The target is a DUF7352 domain-containing protein from Candidatus Woesebacteria bacterium RBG_13_36_22.

Target sequence: MKTIWKYKLSLDNSNDISVPYASQNIRIPIRSVILDVQEQRGIPCLWALVEDTNKIVERHIRIYGTGHKIDQFDQHVYIGTFQFHDYGLVFHVFEFIDK

Starting nanobody, numbered sequentially along the chain: QVQLVESGGGLVQAGDSLRLSCAASGRTSSLLTVAWFRQAPGKEREFVAAIILKIGFTYYADSVRGRFTISKDNAKNTVNLRMNSLKSEDTAIYYCAADEKAYDYDELRPENFDYWGQGTQVTVSS

Predicted starting complex, target first:
């Protein structure tokens, strides 16, 4: 079935202090189309169009604040920008293509 | 009214580790950002690390990234700075600062913080 799934993202970047971004993998059906990112009720979320019978793969998500240098920029595919409105912070979400 | 007290400074050799703590007291529930700044002799106070308390997002100055870790200890109501692989260039007075606003990386400057500790000396000998 083609449908839209929601993925909760984390801004906790305490597990890798060597980089200026929060990093995580999402488990998502292969060939899914990432639609948008937004904050919803205090939680950053990503929506994707999926075929729910397809095999699950991992896709790599990186979240940057504003003002950081972005290394390997050519390997980043922009997804979206959202405001964490209760705090006045702006975050930028990319997919990282390792290959 | 918020009071901040730093602890954990001292004299160490290059390559050693230290752990600084910042204890907050008073009306702390409105705090959003805790940051560490440092000031070497003859220099201006510079940003070191920050944590956005409610979401856990952390920032690091380029000079300390990969070596220093800022973290929150909820049980003790403290924010800690673990400093690994210390260099002589890290010698400074380290200040804990806090504010009721959150900031982007390029806004982490001393003039934006309302609450300050008295500082703790860190000295790194070669």

All structures and binding outcomes here come from computational prediction, and none has been measured.

Problem: The starting nanobody is our initial reference. Its I55 in CDR2 rests on target F84, Y87 and F91. In CDR3, A102 touches target L89, while F113 has no steady contact. What do I55F, A102F and F113Y do together?

Solution: The design is expected to be a much weaker binder, and it has no reliable bound pose. New rings at 55 and 102 may crowd the interface, but no single change can be blamed.

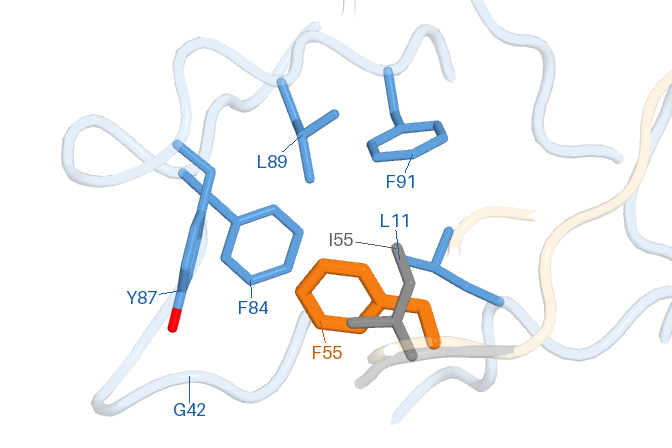
I55F, with the old side chain in gray, the new one in orange, and target residues including F84, Y87 and F91 in blue. Only one of the repeated predictions is pictured each time, with dashes for its possible hydrogen bonds; a bond that most other predictions lack is treated as absent in the text.

Problem: Binder K54 in CDR2 lies against target Y87. What happens with K54F?

Solution: Predicted binding stays about the same. The ring touches target F84 and L89 as well as Y87, but binder I55 loses F84. The neighbors may simply be trading hydrophobic surface. The reference keeps K54.

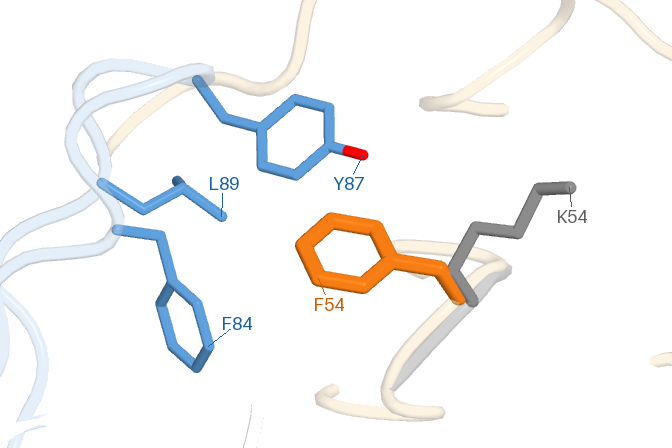
K54F with target F84, Y87 and L89.

Problem: Binder F57 in CDR2 nestles against target L11, N13 and F91. How does F57Y fare?

Solution: It makes little difference to predicted binding. Tyrosine meets the same residues, and its hydroxyl appears to find no partner. F57 stays.

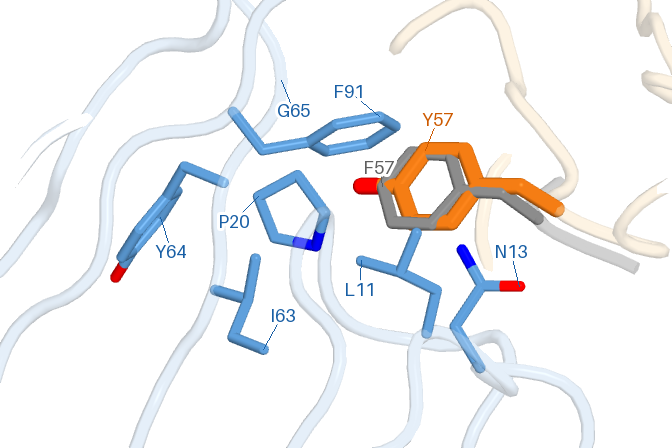
F57Y with target residues including L11, N13 and F91.

Problem: Binder G56 in CDR2 only grazes target N13. What does G56S do?

Solution: The design is expected to bind about as well as the reference, which keeps its glycine. Serine also just brushes N13, so the loop seems to tolerate a small side chain without profiting from it.

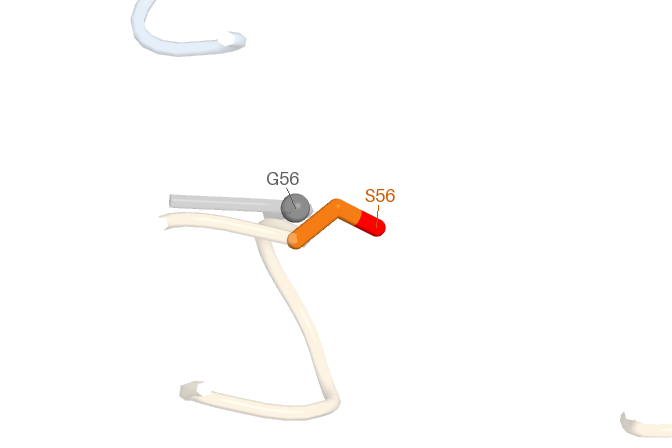
G56S, with no target residue close enough to be drawn.

Problem: Binder D104 in CDR3 sits against T66 in a target loop. What follows from D104I?

Solution: This change is predicted to weaken binding sharply, leaving no trustworthy pose. Isoleucine is branched and its side chain cannot form hydrogen bonds, so the site may need a polar group or a different shape. The reference keeps D104.

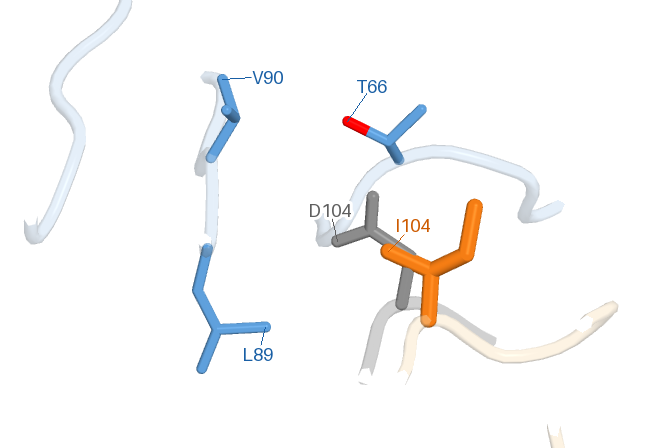
D104I with target T66, L89 and V90.

Problem: Binder T58 in CDR2 hydrogen-bonds to target N13 through both backbone and side chain. What is the effect of T58S?

Solution: The design is a better predicted binder and becomes the reference. Serine preserves the bonds to N13, and binder Y105 gains contact with target G67. A small shift in the pose may help, though the local contacts do not explain the gain.

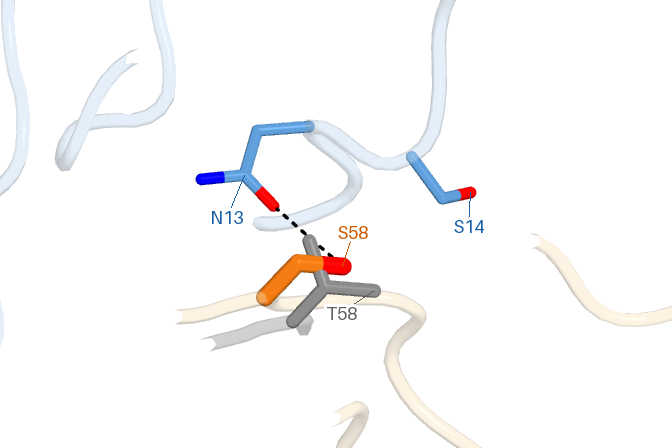
T58S with target N13 and S14.

Problem: Binder Y103 in CDR3 makes only glancing contact with target L89. How does Y103F compare?

Solution: It is a poorer predicted binder, so Y103 stays. Phenylalanine skims L89 just as lightly, and binder Y60 picks up contact with target I17. Neither accounts for the loss. The missing polar group might matter to the loop's own shape.

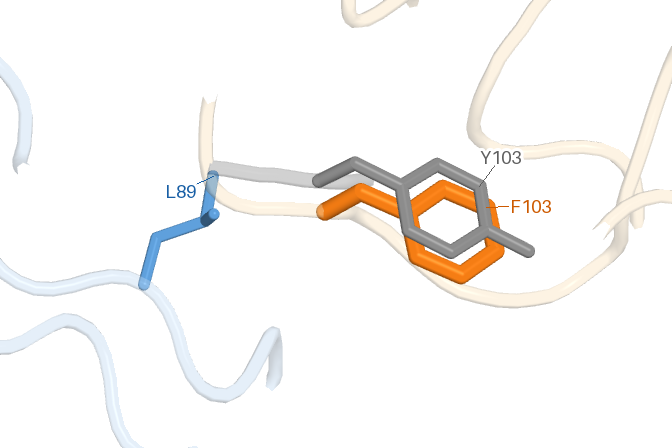
Y103F with target L89.

Problem: Binder D106 in CDR3 has no consistent contact with the target. What does D106Y bring?

Solution: Predicted binding is essentially unchanged, and the reference keeps D106. Tyrosine brushes target T66 and G67. Elsewhere, binder A102 gains target Y87 while binder F57 loses target N13, and these shifts may cancel.

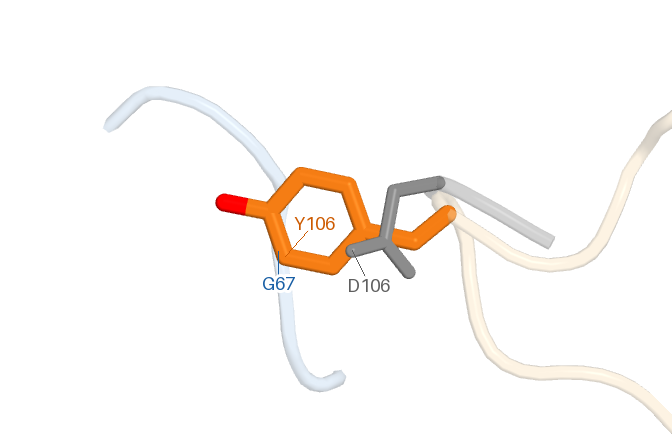
D106Y with target G67.

Problem: In the current reference, binder I55 touches target L11, F84, Y87 and F91. Binder F57 meets target L11, N13, Y21, A22, Y64, G65 and F91, and binder A102 meets target L89. What do I55L, F57I and A102Y do together?

Solution: The combination is predicted to weaken binding greatly and is dropped. No dependable pose emerges. Losing the broad ring at 57 or crowding position 102 could be responsible, but the changes cannot be separated.

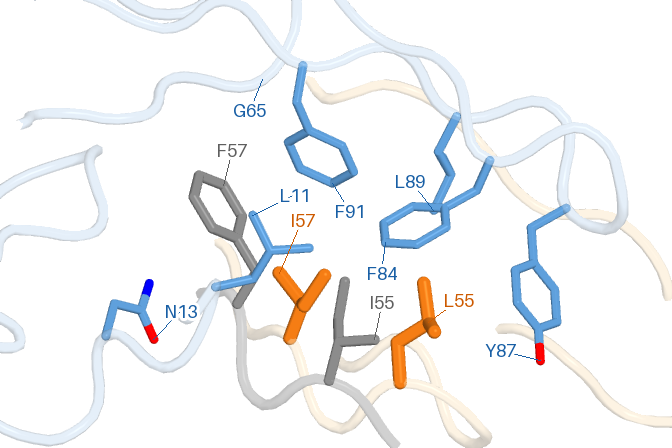
F57I and I55L with target residues including L11, N13, F84, Y87 and F91.

Problem: In CDR2, K54 leans on target Y87, F57 covers the patch around target L11, N13 and F91, and S58 hydrogen-bonds to target N13. How do K54F, F57W and S58V fare together?

Solution: This design is expected to be a stronger binder, and all three changes enter the reference. F54 lies on target Y87 and L89, and W57 on target L11, N13, A22, Y64 and F91. V58 keeps the backbone bond to N13 and replaces the side-chain bond with packing.

Larger, nonpolar side chains plausibly suit this hydrophobic surface. K54F alone was neutral on an earlier reference, however, and no individual change can take the credit.

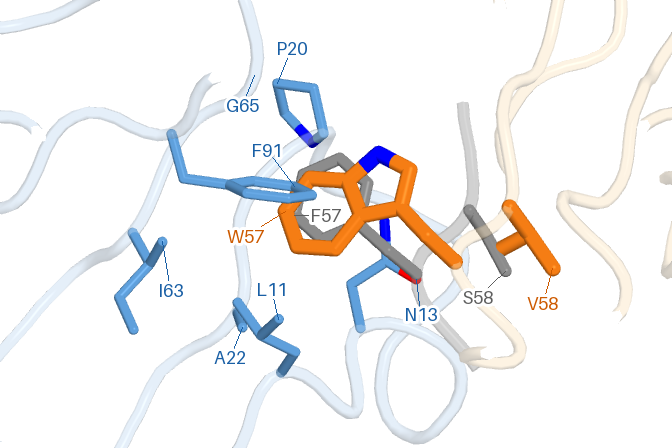
F57W and S58V with target residues including L11, N13, A22 and F91.

Problem: Binder Y105 in CDR3 lies along target G67 and H68, with a backbone-to-backbone hydrogen bond to target T66. What happens with Y105H?

Solution: The result is a far poorer predicted binder, so Y105 stays. Histidine retains only the H68 contact. Its smaller, more polar ring may be less able to seat CDR3 against this target loop.

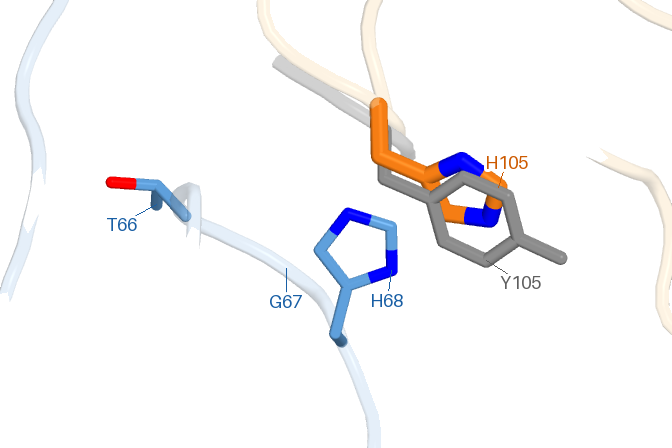
Y105H with target T66, G67 and H68.

Problem: Binder D104 still rests against target T66. What does D104N do?

Solution: The change is predicted to strengthen binding and joins the reference. N104 hydrogen-bonds to the backbone of target G88 and V90 and lies against L89. Binder W57 gains target I63, while binder Y105 gives up its backbone bond to target T66.

Asparagine resembles aspartate in size but is neutral and can donate hydrogen bonds as well as accept them. That likely suits the exposed backbone of a target strand, and it fits the poor prediction for isoleucine.

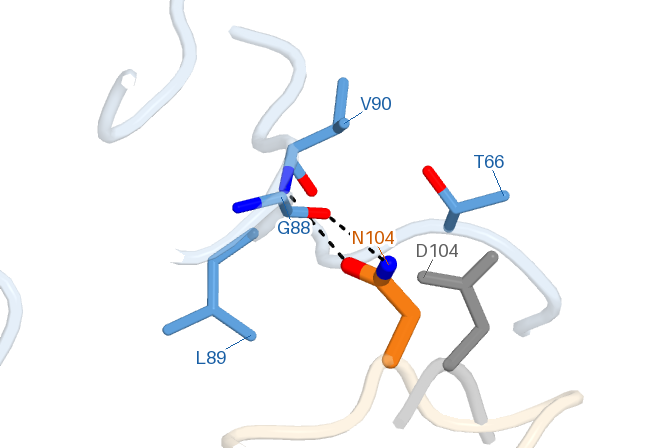
D104N with target T66, G88, L89 and V90.

Problem: Binder Y103 remains at the fringe of target L89. What is the effect of Y103H?

Solution: Predicted binding holds roughly level, and the reference keeps tyrosine. Histidine makes the same faint contact. Unlike phenylalanine, it shares tyrosine's pairing of a ring with a polar group, which may be what matters here.

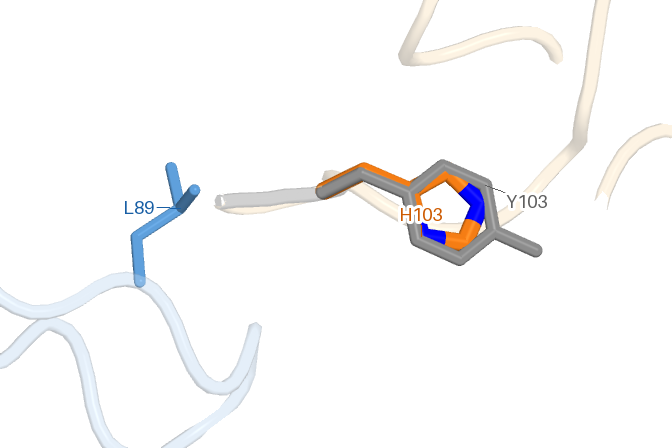
Y103H with target L89.

Problem: Starting from that same light contact between binder Y103 and target L89, how does Y103L fare?

Solution: The design is expected to be a weaker binder and is set aside. Leucine hardly reaches L89, although binder I52 gains contact with it. Hydrophobic bulk alone seems an inadequate substitute for a polar ring.

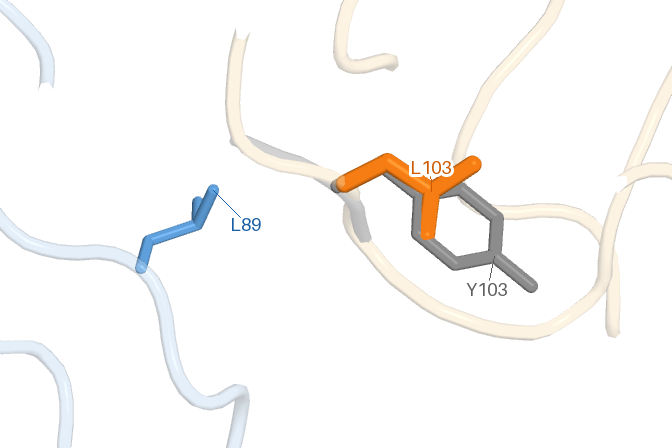
Y103L with target L89.

Problem: What happens when binder Y103, only just touching target L89, undergoes Y103A?

Solution: Alanine is predicted to weaken binding substantially, so tyrosine stays. Yet A103 sits more firmly against L89 than tyrosine does. Direct contact therefore does not explain this series, and the large side chain may instead support the shape of CDR3.

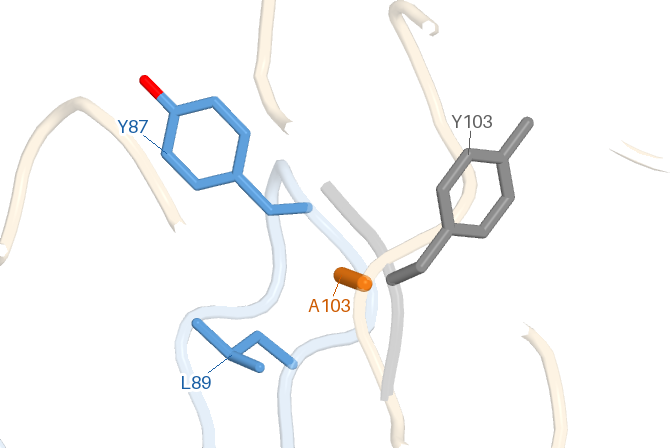
Y103A with target Y87 and L89.

Problem: In the present reference, binder D106 brushes target T66. What does D106Y do in this setting?

Solution: It gives a better predicted binder, which becomes the reference. Y106 settles onto T66, although binder Y59 loses target H68 and binder Y105 loses target G67. Since this change was neutral before, the intervening changes may have positioned the loop so that the ring can reach its partner.

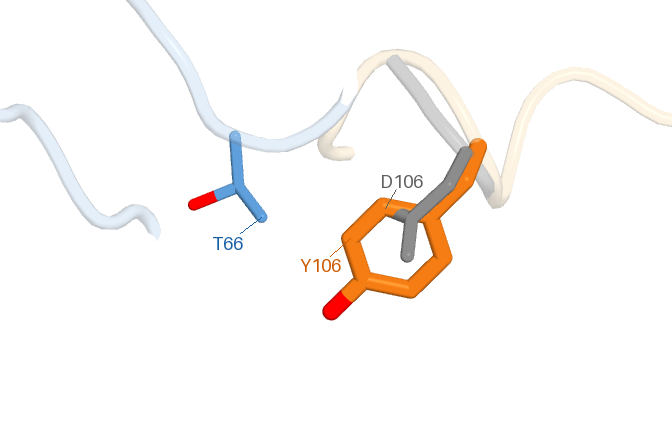
D106Y with target T66.

Problem: Binder Y106 now rests on target T66. How does Y106T compare?

Solution: The design is a poorer predicted binder, and Y106 stays. Threonine loses T66 and only skims target G67. This suggests that tyrosine contributes reach and surface, beyond just removing aspartate's charge.

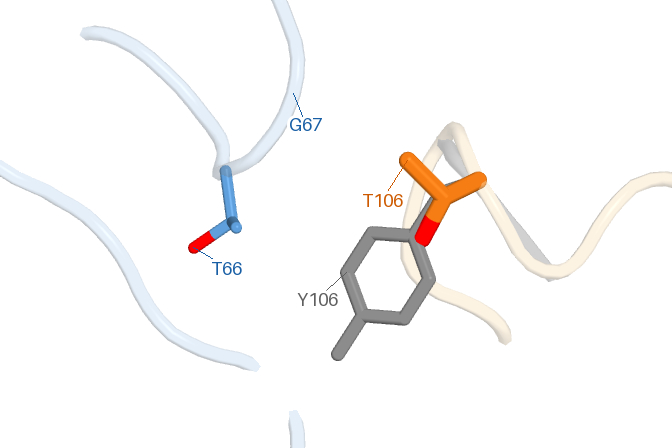
Y106T with target T66 and G67.

Problem: Binder L32 in CDR1 lies against target Y87. What follows from L32K?

Solution: The design is expected to bind much like the reference, which keeps L32. Lysine also touches Y87, probably using the hydrocarbon part of its side chain as leucine does.

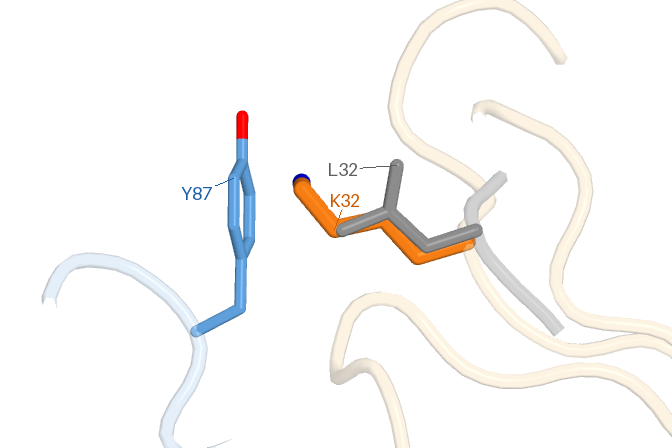
L32K with target Y87.

The best design overall carries K54F, F57W, T58V (by way of serine), D104N and D106Y. It is expected to be a much stronger binder than the starting nanobody, and its interface is modelled with confidence.

Final sequence: QVQLVESGGGLVQAGDSLRLSCAASGRTSSLLTVAWFRQAPGKEREFVAAIILFIGWVYYADSVRGRFTISKDNAKNTVNLRMNSLKSEDTAIYYCAADEKAYNYYELRPENFDYWGQGTQVTVSS

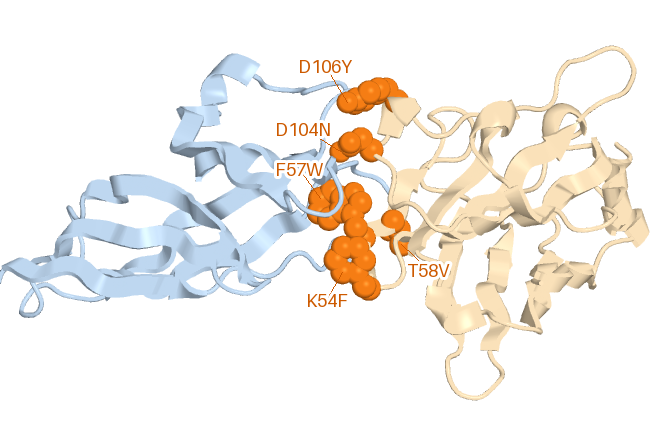
The final complex, with the target in pale blue, the binder in pale orange and the side chains that differ from the start as orange spheres.

Against this target, the predictions favor a hydrophobic CDR2. Binder F54 covers target Y87 and L89, I55 meets target F91, and W57 spreads over target L11, N13, Y21, A22, I63 and F91. V58 holds target N13 through a backbone bond, with no apparent need for a hydroxyl. F54, W57 and V58 are supported as a set. Framework residues Y60, R65 and G66, never varied here, engage the target loop from I17 to P20.

In CDR3, the predictions favor a neutral amide at 104 to bond with the backbone of target G88 and V90. They also favor tyrosines at 105 and 106, against target H68 and T66, and a polar ring at 103 despite its slight contact. Binder position 32 accepts leucine or lysine, and 56 accepts glycine or serine.

The changes to avoid, by these predictions, are isoleucine at 104, histidine at 105, threonine at 106, and phenylalanine, leucine or especially alanine at 103. Replacing I55 while putting a ring at 102 also deserves caution, though those changes are only seen together and alongside others.